Target, bacterial replicative DNA helicase: MSDVMADRTPPHNIEAEQAVLGAILIDQDALTSASELLVPDSFYRTKHQKIFEVMLGLSDKGEPIDLVMMTSAMADQGLLEEVGGFLT

Starting minibinder: NEEEKVKKKLIRTIKRMIKRASKLKKKSKSPLVKKYARRFIKNLENLLALAEKMDHYDRKVALFLFEQFDVEMVVKAFAKAFAEKLANQ

Backbone model:
Amino acid sequence: MSDVMADRTPPHNIEAEQAVLGAILIDQDALTSASELLVPDSFYRTKHQKIFEVMLGLSDKGEPIDLVMMTSAMADQGLLEEVGGFLT
Amino acid sequence: NEEEKVKKKLIRTIKRMIKRASKLKKKSKSPLVKKYARRFIKNLENLLALAEKMDHYDRKVALFLFEQFDVEMVVKAFAKAFAEKLANQ
Repeated sequence: MSDVMADRTPPHNIEAEQAVLGAILIDQDALTSASELLVPDSFYRTKHQKIFEVMLGLSDKGEPIDLVMMTSAMADQGLLEEVGGFLT
Repeated sequence: NEEEKVKKKLIRTIKRMIKRASKLKKKSKSPLVKKYARRFIKNLENLLALAEKMDHYDRKVALFLFEQFDVEMVVKAFAKAFAEKLANQ
């Protein structure tokens, strides 16, 4: 039990990343809690990093975090071409 | 012709997500699950209303987002949020 910190966990948990982002999408107040523990670099998937960055940007502007706002903000930043280049 | 394929895929995807979220809303006995499902459906309907007017790049961005937020992921987030609120009462 005392070696939990030394335990080799997976270097990433994609399902956990998806759950955090999904939770923010359905209740944007979850972003306040998530941002206390996470930064974009905390996400393994580059696509998830960019989505979290966009959510932070919307929150900083006092704008709602919903699908329409997310789509508009990502399109304005040209993020699809950037993350599309990292597909594998 | 590529623009038309992407538009049709986006509309079909949004409608599918609305249908699945509506089924969750109807089946659930939880007022919180119903509330969050209704909020998600409203967001999907707002995006659906824009799907015909969006340019091609915007439609591709919307499809990219749905690859990250499929219905099962959203449903799991709703169920988890509800279970946590009950446990904290």

All structures and binding outcomes described here are computational predictions, not measurements.

In trial 1, Y57K is expected to leave affinity about the same. Y57, in binder helix 3, lies against target A75, G78, L80 and E81 and hydrogen-bonds to the backbone of G78, L79 and L80. Lysine keeps only the A75 contact, which suggests that those bonds are dispensable. The starting design is retained.

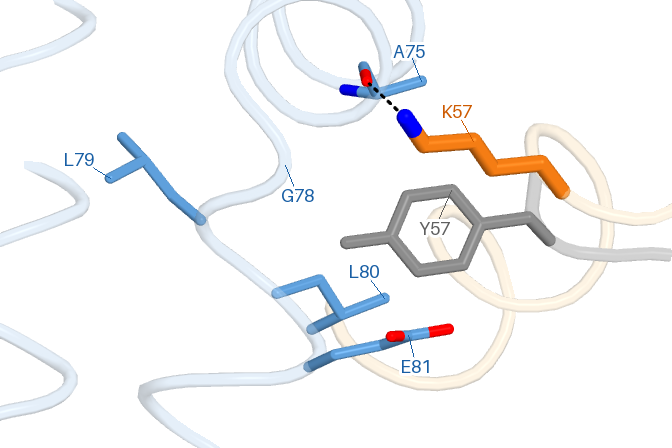
Y57K beside target A75 and G78 to E81, with the old side chain gray, the new one orange and target residues blue. Throughout, dashed lines are the polar contacts of just the one model drawn; the description keeps to bonds found in a majority of the models.

In trial 2, A62N is expected to reduce affinity and is dropped. A62, in binder helix 3, only grazes target T71, and the variant cannot be placed reliably. There may be too little room for a larger, polar side chain.

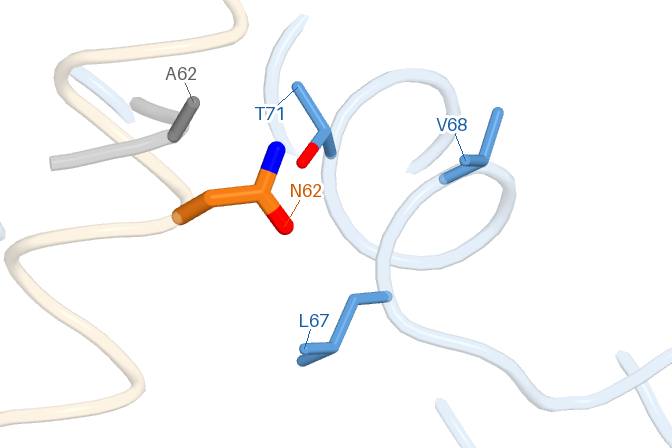
A62N with target L67, V68 and T71.

Trial 3, L65A, lowers predicted affinity and is set aside. From binder helix 3, L65 rests against target I51, M70, T71 and M74. The variant's binding geometry is uncertain, but alanine would probably leave this largely hydrophobic patch unfilled.

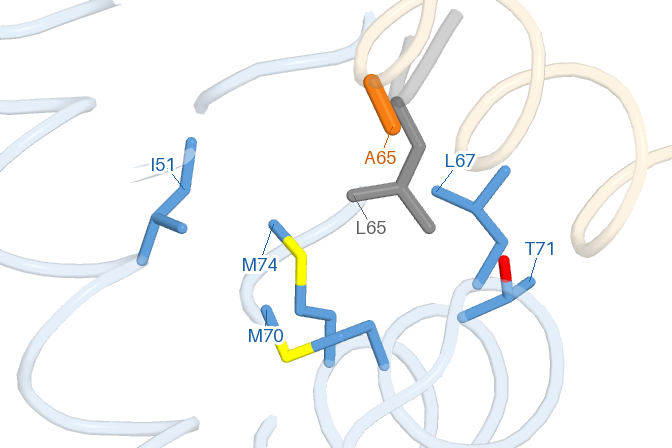
L65A with target I51, L67, M70, T71 and M74.

L65Y, in trial 4, is also expected to reduce affinity, so leucine stays. No dependable model shows how tyrosine meets the same patch. With both a smaller and a larger replacement disfavored, the site appears to suit a medium-sized nonpolar side chain.

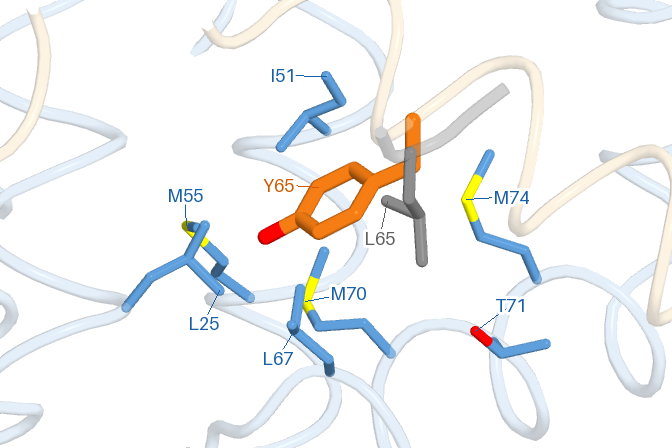
L65Y among target residues including I51, M70, T71 and M74.

Trial 5 tests Y57V, which is expected to reduce affinity and is not kept. What replaces the tyrosine's contacts around target L80 is unresolved. Since lysine is tolerated, loss of the ring alone is an unlikely cause; valine's short, β-branched side chain may suit this helical position less well.

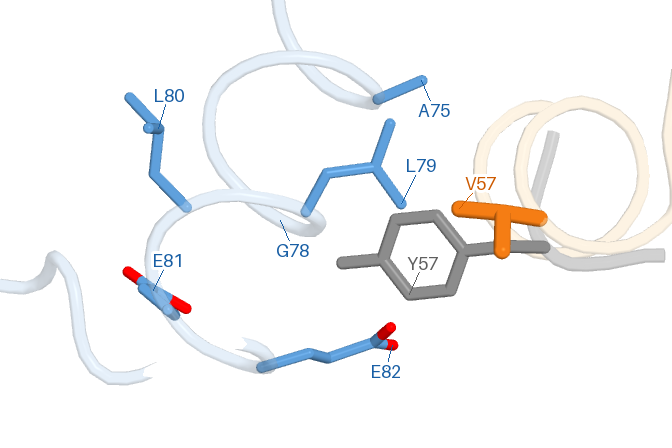
Y57V with target A75 and G78 to E82.

In trial 6, F64Q+V74Y lowers expected affinity, and the pair is discarded. F64 in binder helix 3 contacts target K47, I51, M74, L80 and V83, while V74 in binder helix 4 touches target I26. Glutamine might weaken hydrophobic packing and tyrosine might crowd I26, but the variant has no reliable placement and neither mutation is isolated.

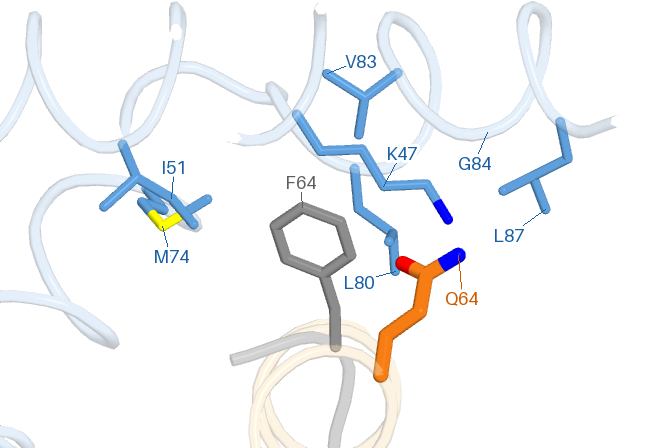
F64Q, overlaid on the earlier design's pose, near target K47, I51, M74, L80 and V83.

F64I alone, in trial 7, is expected to reduce affinity and is rejected. Its contacts cannot be assigned with confidence. Isoleucine is still hydrophobic, so the broad phenyl ring may be needed to span the target surface from K47 to V83.

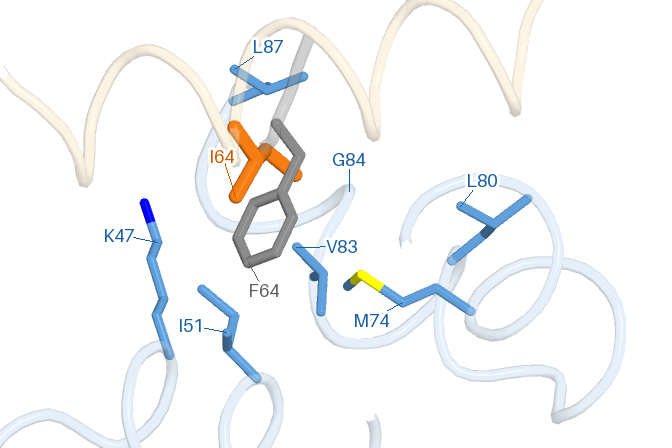
F64I near target K47, I51, M74, L80 and V83.

Trial 8, F82K, is expected to enhance affinity. F82, in binder helix 4, has no persistent contact with the target, whereas lysine forms a salt bridge with target D27, a plausible source of the gain. Elsewhere, binder N43 gains packing and a hydrogen bond to the backbone at target L67, and binder F64 reaches target F86. This variant becomes the best design so far.

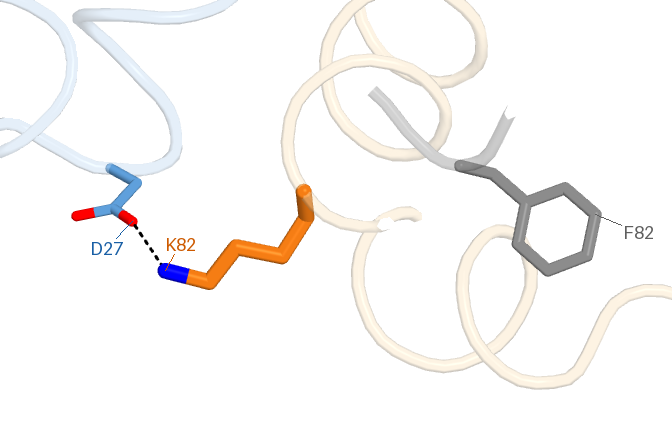
F82K and target D27, with the old binder overlaid on the new pose.

In trial 9, R39V+F64I is expected to reduce affinity relative to the F82K design and is dropped. R39, in binder helix 2, hydrogen-bonds to the backbone of target I26, which a valine side chain cannot do. The new interface is uncertain, and because F64I is unfavorable alone, the effect of R39V remains unknown.

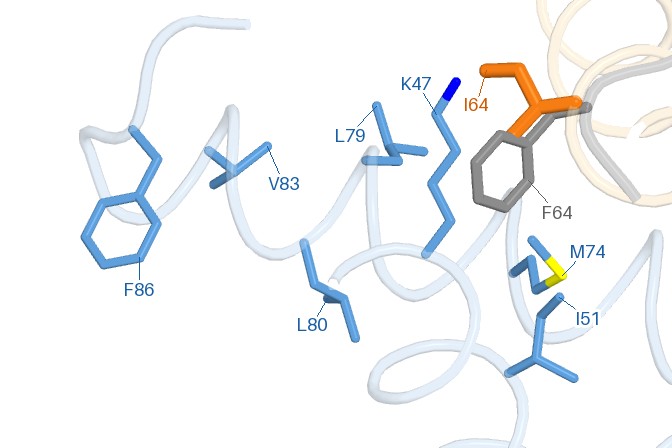
F64I near target K47, I51, M74, L80 and F86.

With L44M in trial 10, predicted affinity falls sharply, and leucine is retained. L44, in binder helix 2, sits against target L67; the variant yields no trustworthy arrangement. Flexible methionine may fit less snugly, although this contact does not explain so large a loss.

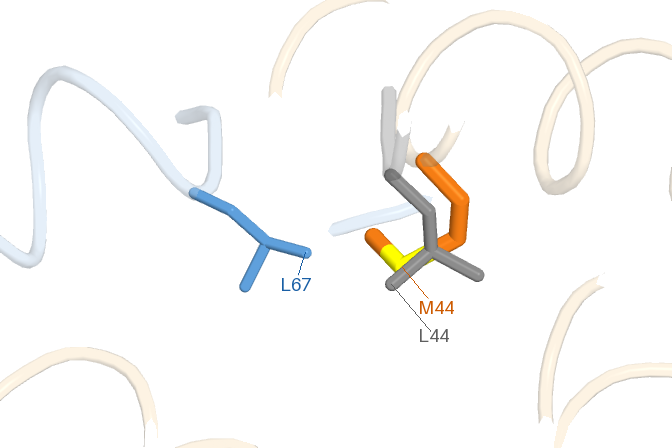
L44M with target L67.

Trial 11, N43F, is expected to reduce affinity greatly and is discarded. N43, in binder helix 2, touches target D66 and L67 and hydrogen-bonds to the L67 backbone. The variant cannot be positioned with confidence, but a phenyl ring cannot make that bond and may be too bulky.

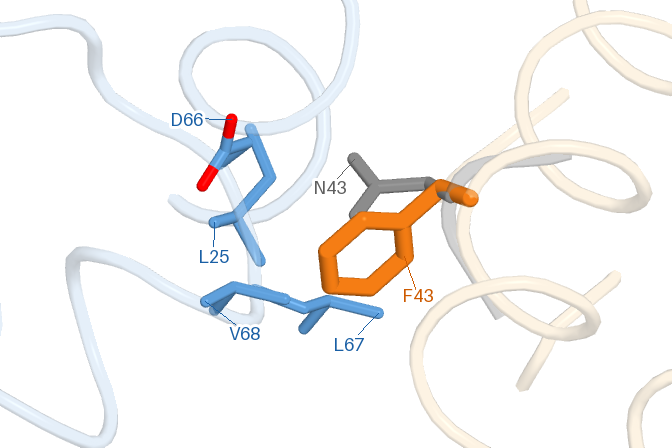
N43F, overlaid on the earlier design's pose, with target L25, D66, L67 and V68.

In trial 12, V61H is expected to enhance affinity greatly. V61, in binder helix 3, contacts target T71, M74, A75 and L80. Histidine gives up T71, keeps the others and hydrogen-bonds to the L80 backbone, while binder Y57 loses its own bond there and its packing against G78 and L80. Histidine may be better placed to combine packing with backbone recognition. V61H is carried forward with F82K.

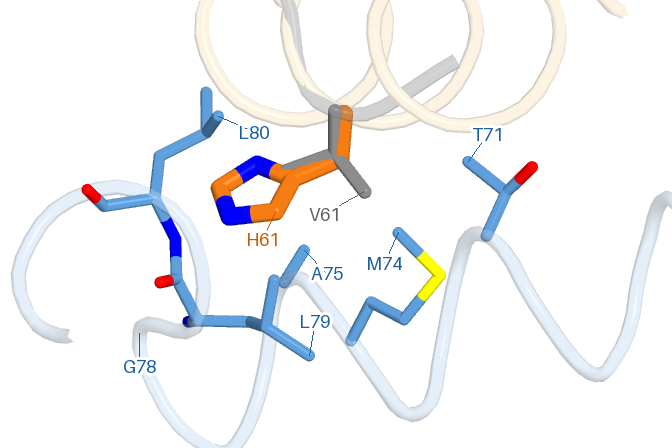
V61H near target T71, M74, A75 and L80.

L47N, in trial 13, brings a large drop in expected affinity and is not adopted. L47, in binder helix 2, covers target L67 and V68, whereas asparagine reaches only L67. Binder N43 also loses its hydrogen bonds to the target backbone at L25 and L67, although binder R39 regains its bond to target I26. Leucine probably both shields the nonpolar patch and steadies the neighboring bonds.

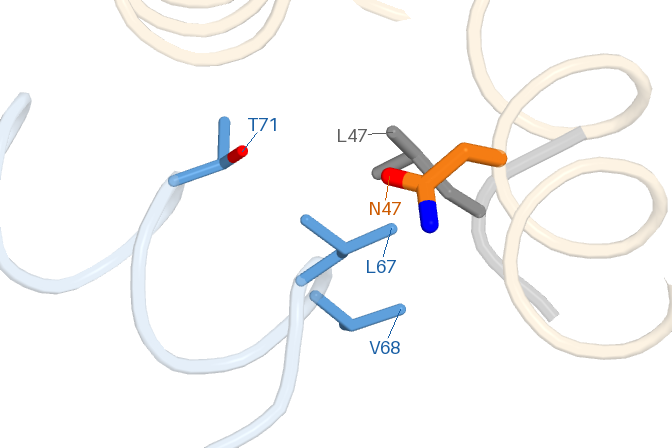
L47N with target L67, V68 and T71.

Trial 14 introduces F78H, which is expected to enhance affinity. In binder helix 4, histidine preserves the phenylalanine's contacts with target A23, I26 and D27 and adds a hydrogen bond to D27. Binder Y36 now bonds to D27 as well. A polar ring seems to suit this boundary between nonpolar and acidic surface, and the mutation joins the best design so far.

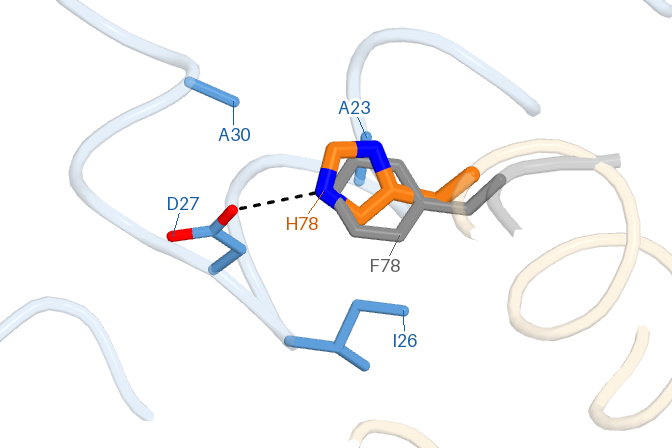
F78H with target A23, I26, D27 and A30.

In trial 15, Y36V+L47K is expected to reduce affinity markedly, and neither mutation is kept. Both lie in binder helix 2, and the resulting complex is poorly defined. Valine cannot reproduce the Y36 hydrogen bond to target D27, and lysine would bring a charge to target L67 and V68. Either or both could be responsible.

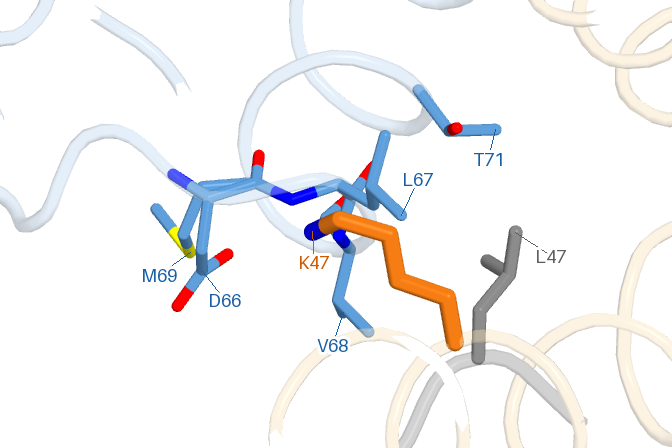
L47K, overlaid on the earlier design's pose, with target D66 to M69 and T71.

N43V, in trial 16, strongly reduces predicted affinity and is rejected. Valine still touches target L67 but loses the D66 contact and the hydrogen bonds to the L25 and L67 backbone. Together with N43F, this suggests that the position needs a hydrogen-bonding side chain.

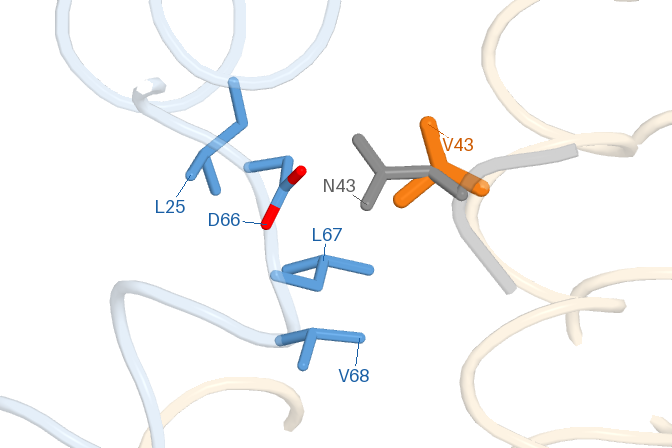
N43V with target L25, D66, L67 and V68.

Trial 17, N43Q+Q68S, is expected to enhance affinity. Binder Q43 retains an amide and the bonds to the target backbone at L25 and L67. In binder helix 3, Q68 touches target I51 and bonds through its own backbone to target Q18; serine instead hydrogen-bonds to target K47. Binder F40 also gains packing against target L67, and the binder F64 backbone bonds to K47, while some packing by binder L47 and F64 is lost. Neither mutation can be credited alone, and both are carried forward.

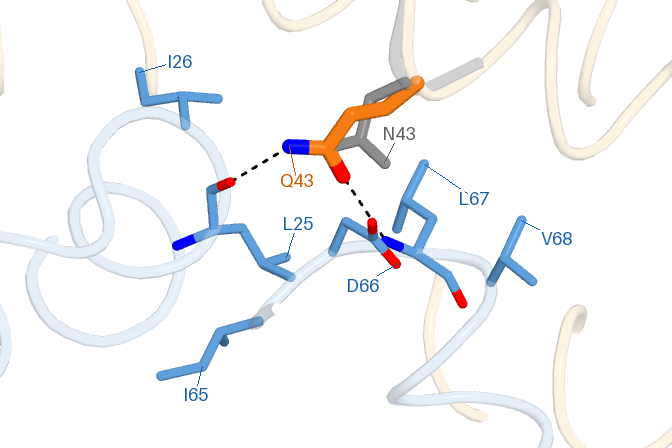
N43Q with target L25, I26 and I65 to V68.

In trial 18, R39E+V74F is expected to reduce affinity and is set aside. Binder E39 touches target I26 but lacks arginine's hydrogen bond to that backbone and its salt bridge with target D27. Binder F74 keeps valine's contacts with target G22 and I26 and adds A19. A negative charge near D27 is a plausible cause, though the larger ring may also contribute.

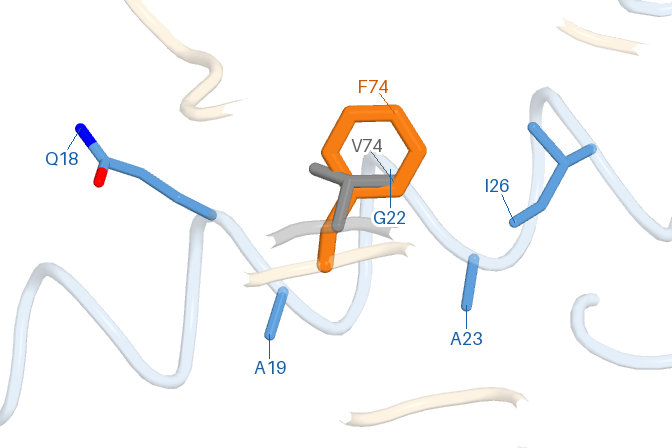
V74F with target Q18, A19, G22, A23 and I26.

The best design overall carries N43Q+V61H+Q68S+F78H+F82K. Its interface is modelled with confidence, and its expected affinity is far higher than that of the starting design.

Final sequence: NEEEKVKKKLIRTIKRMIKRASKLKKKSKSPLVKKYARRFIKQLENLLALAEKMDHYDRKHALFLFESFDVEMVVKAHAKAKAEKLANQ

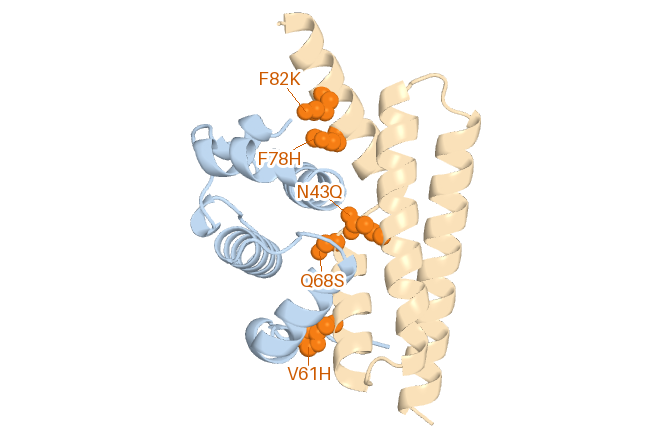
The final complex, with the target pale blue, the binder pale orange and side chains that differ from the start as orange spheres.

The predictions favor a binder that covers this target's hydrophobic patches with closely fitting side chains. On the binder, these are an aromatic F64 against target M74, L80 and V83, a leucine at 65 against target L67 and M74, and leucines at 44 and 47 over target L67 and V68. Around this core, they favor polar groups that reach the target backbone: an amide at binder position 43 for L25 and L67, and histidine at 61 for L79 and L80. Target D27 is best met by hydrogen-bond donors and positive charges, supplied by binder Y36, R39, H78 and K82. Binder S68 offers a partner for target K47, though it is tested only alongside Q43.

On the binder, the predictions argue against nonpolar residues at 43, methionine at 44, asparagine at 47 or 62, valine at 57, isoleucine at 64, and alanine or tyrosine at 65. Paired mutations suggest, less firmly, avoiding a charge at 47 or an acidic residue at 39.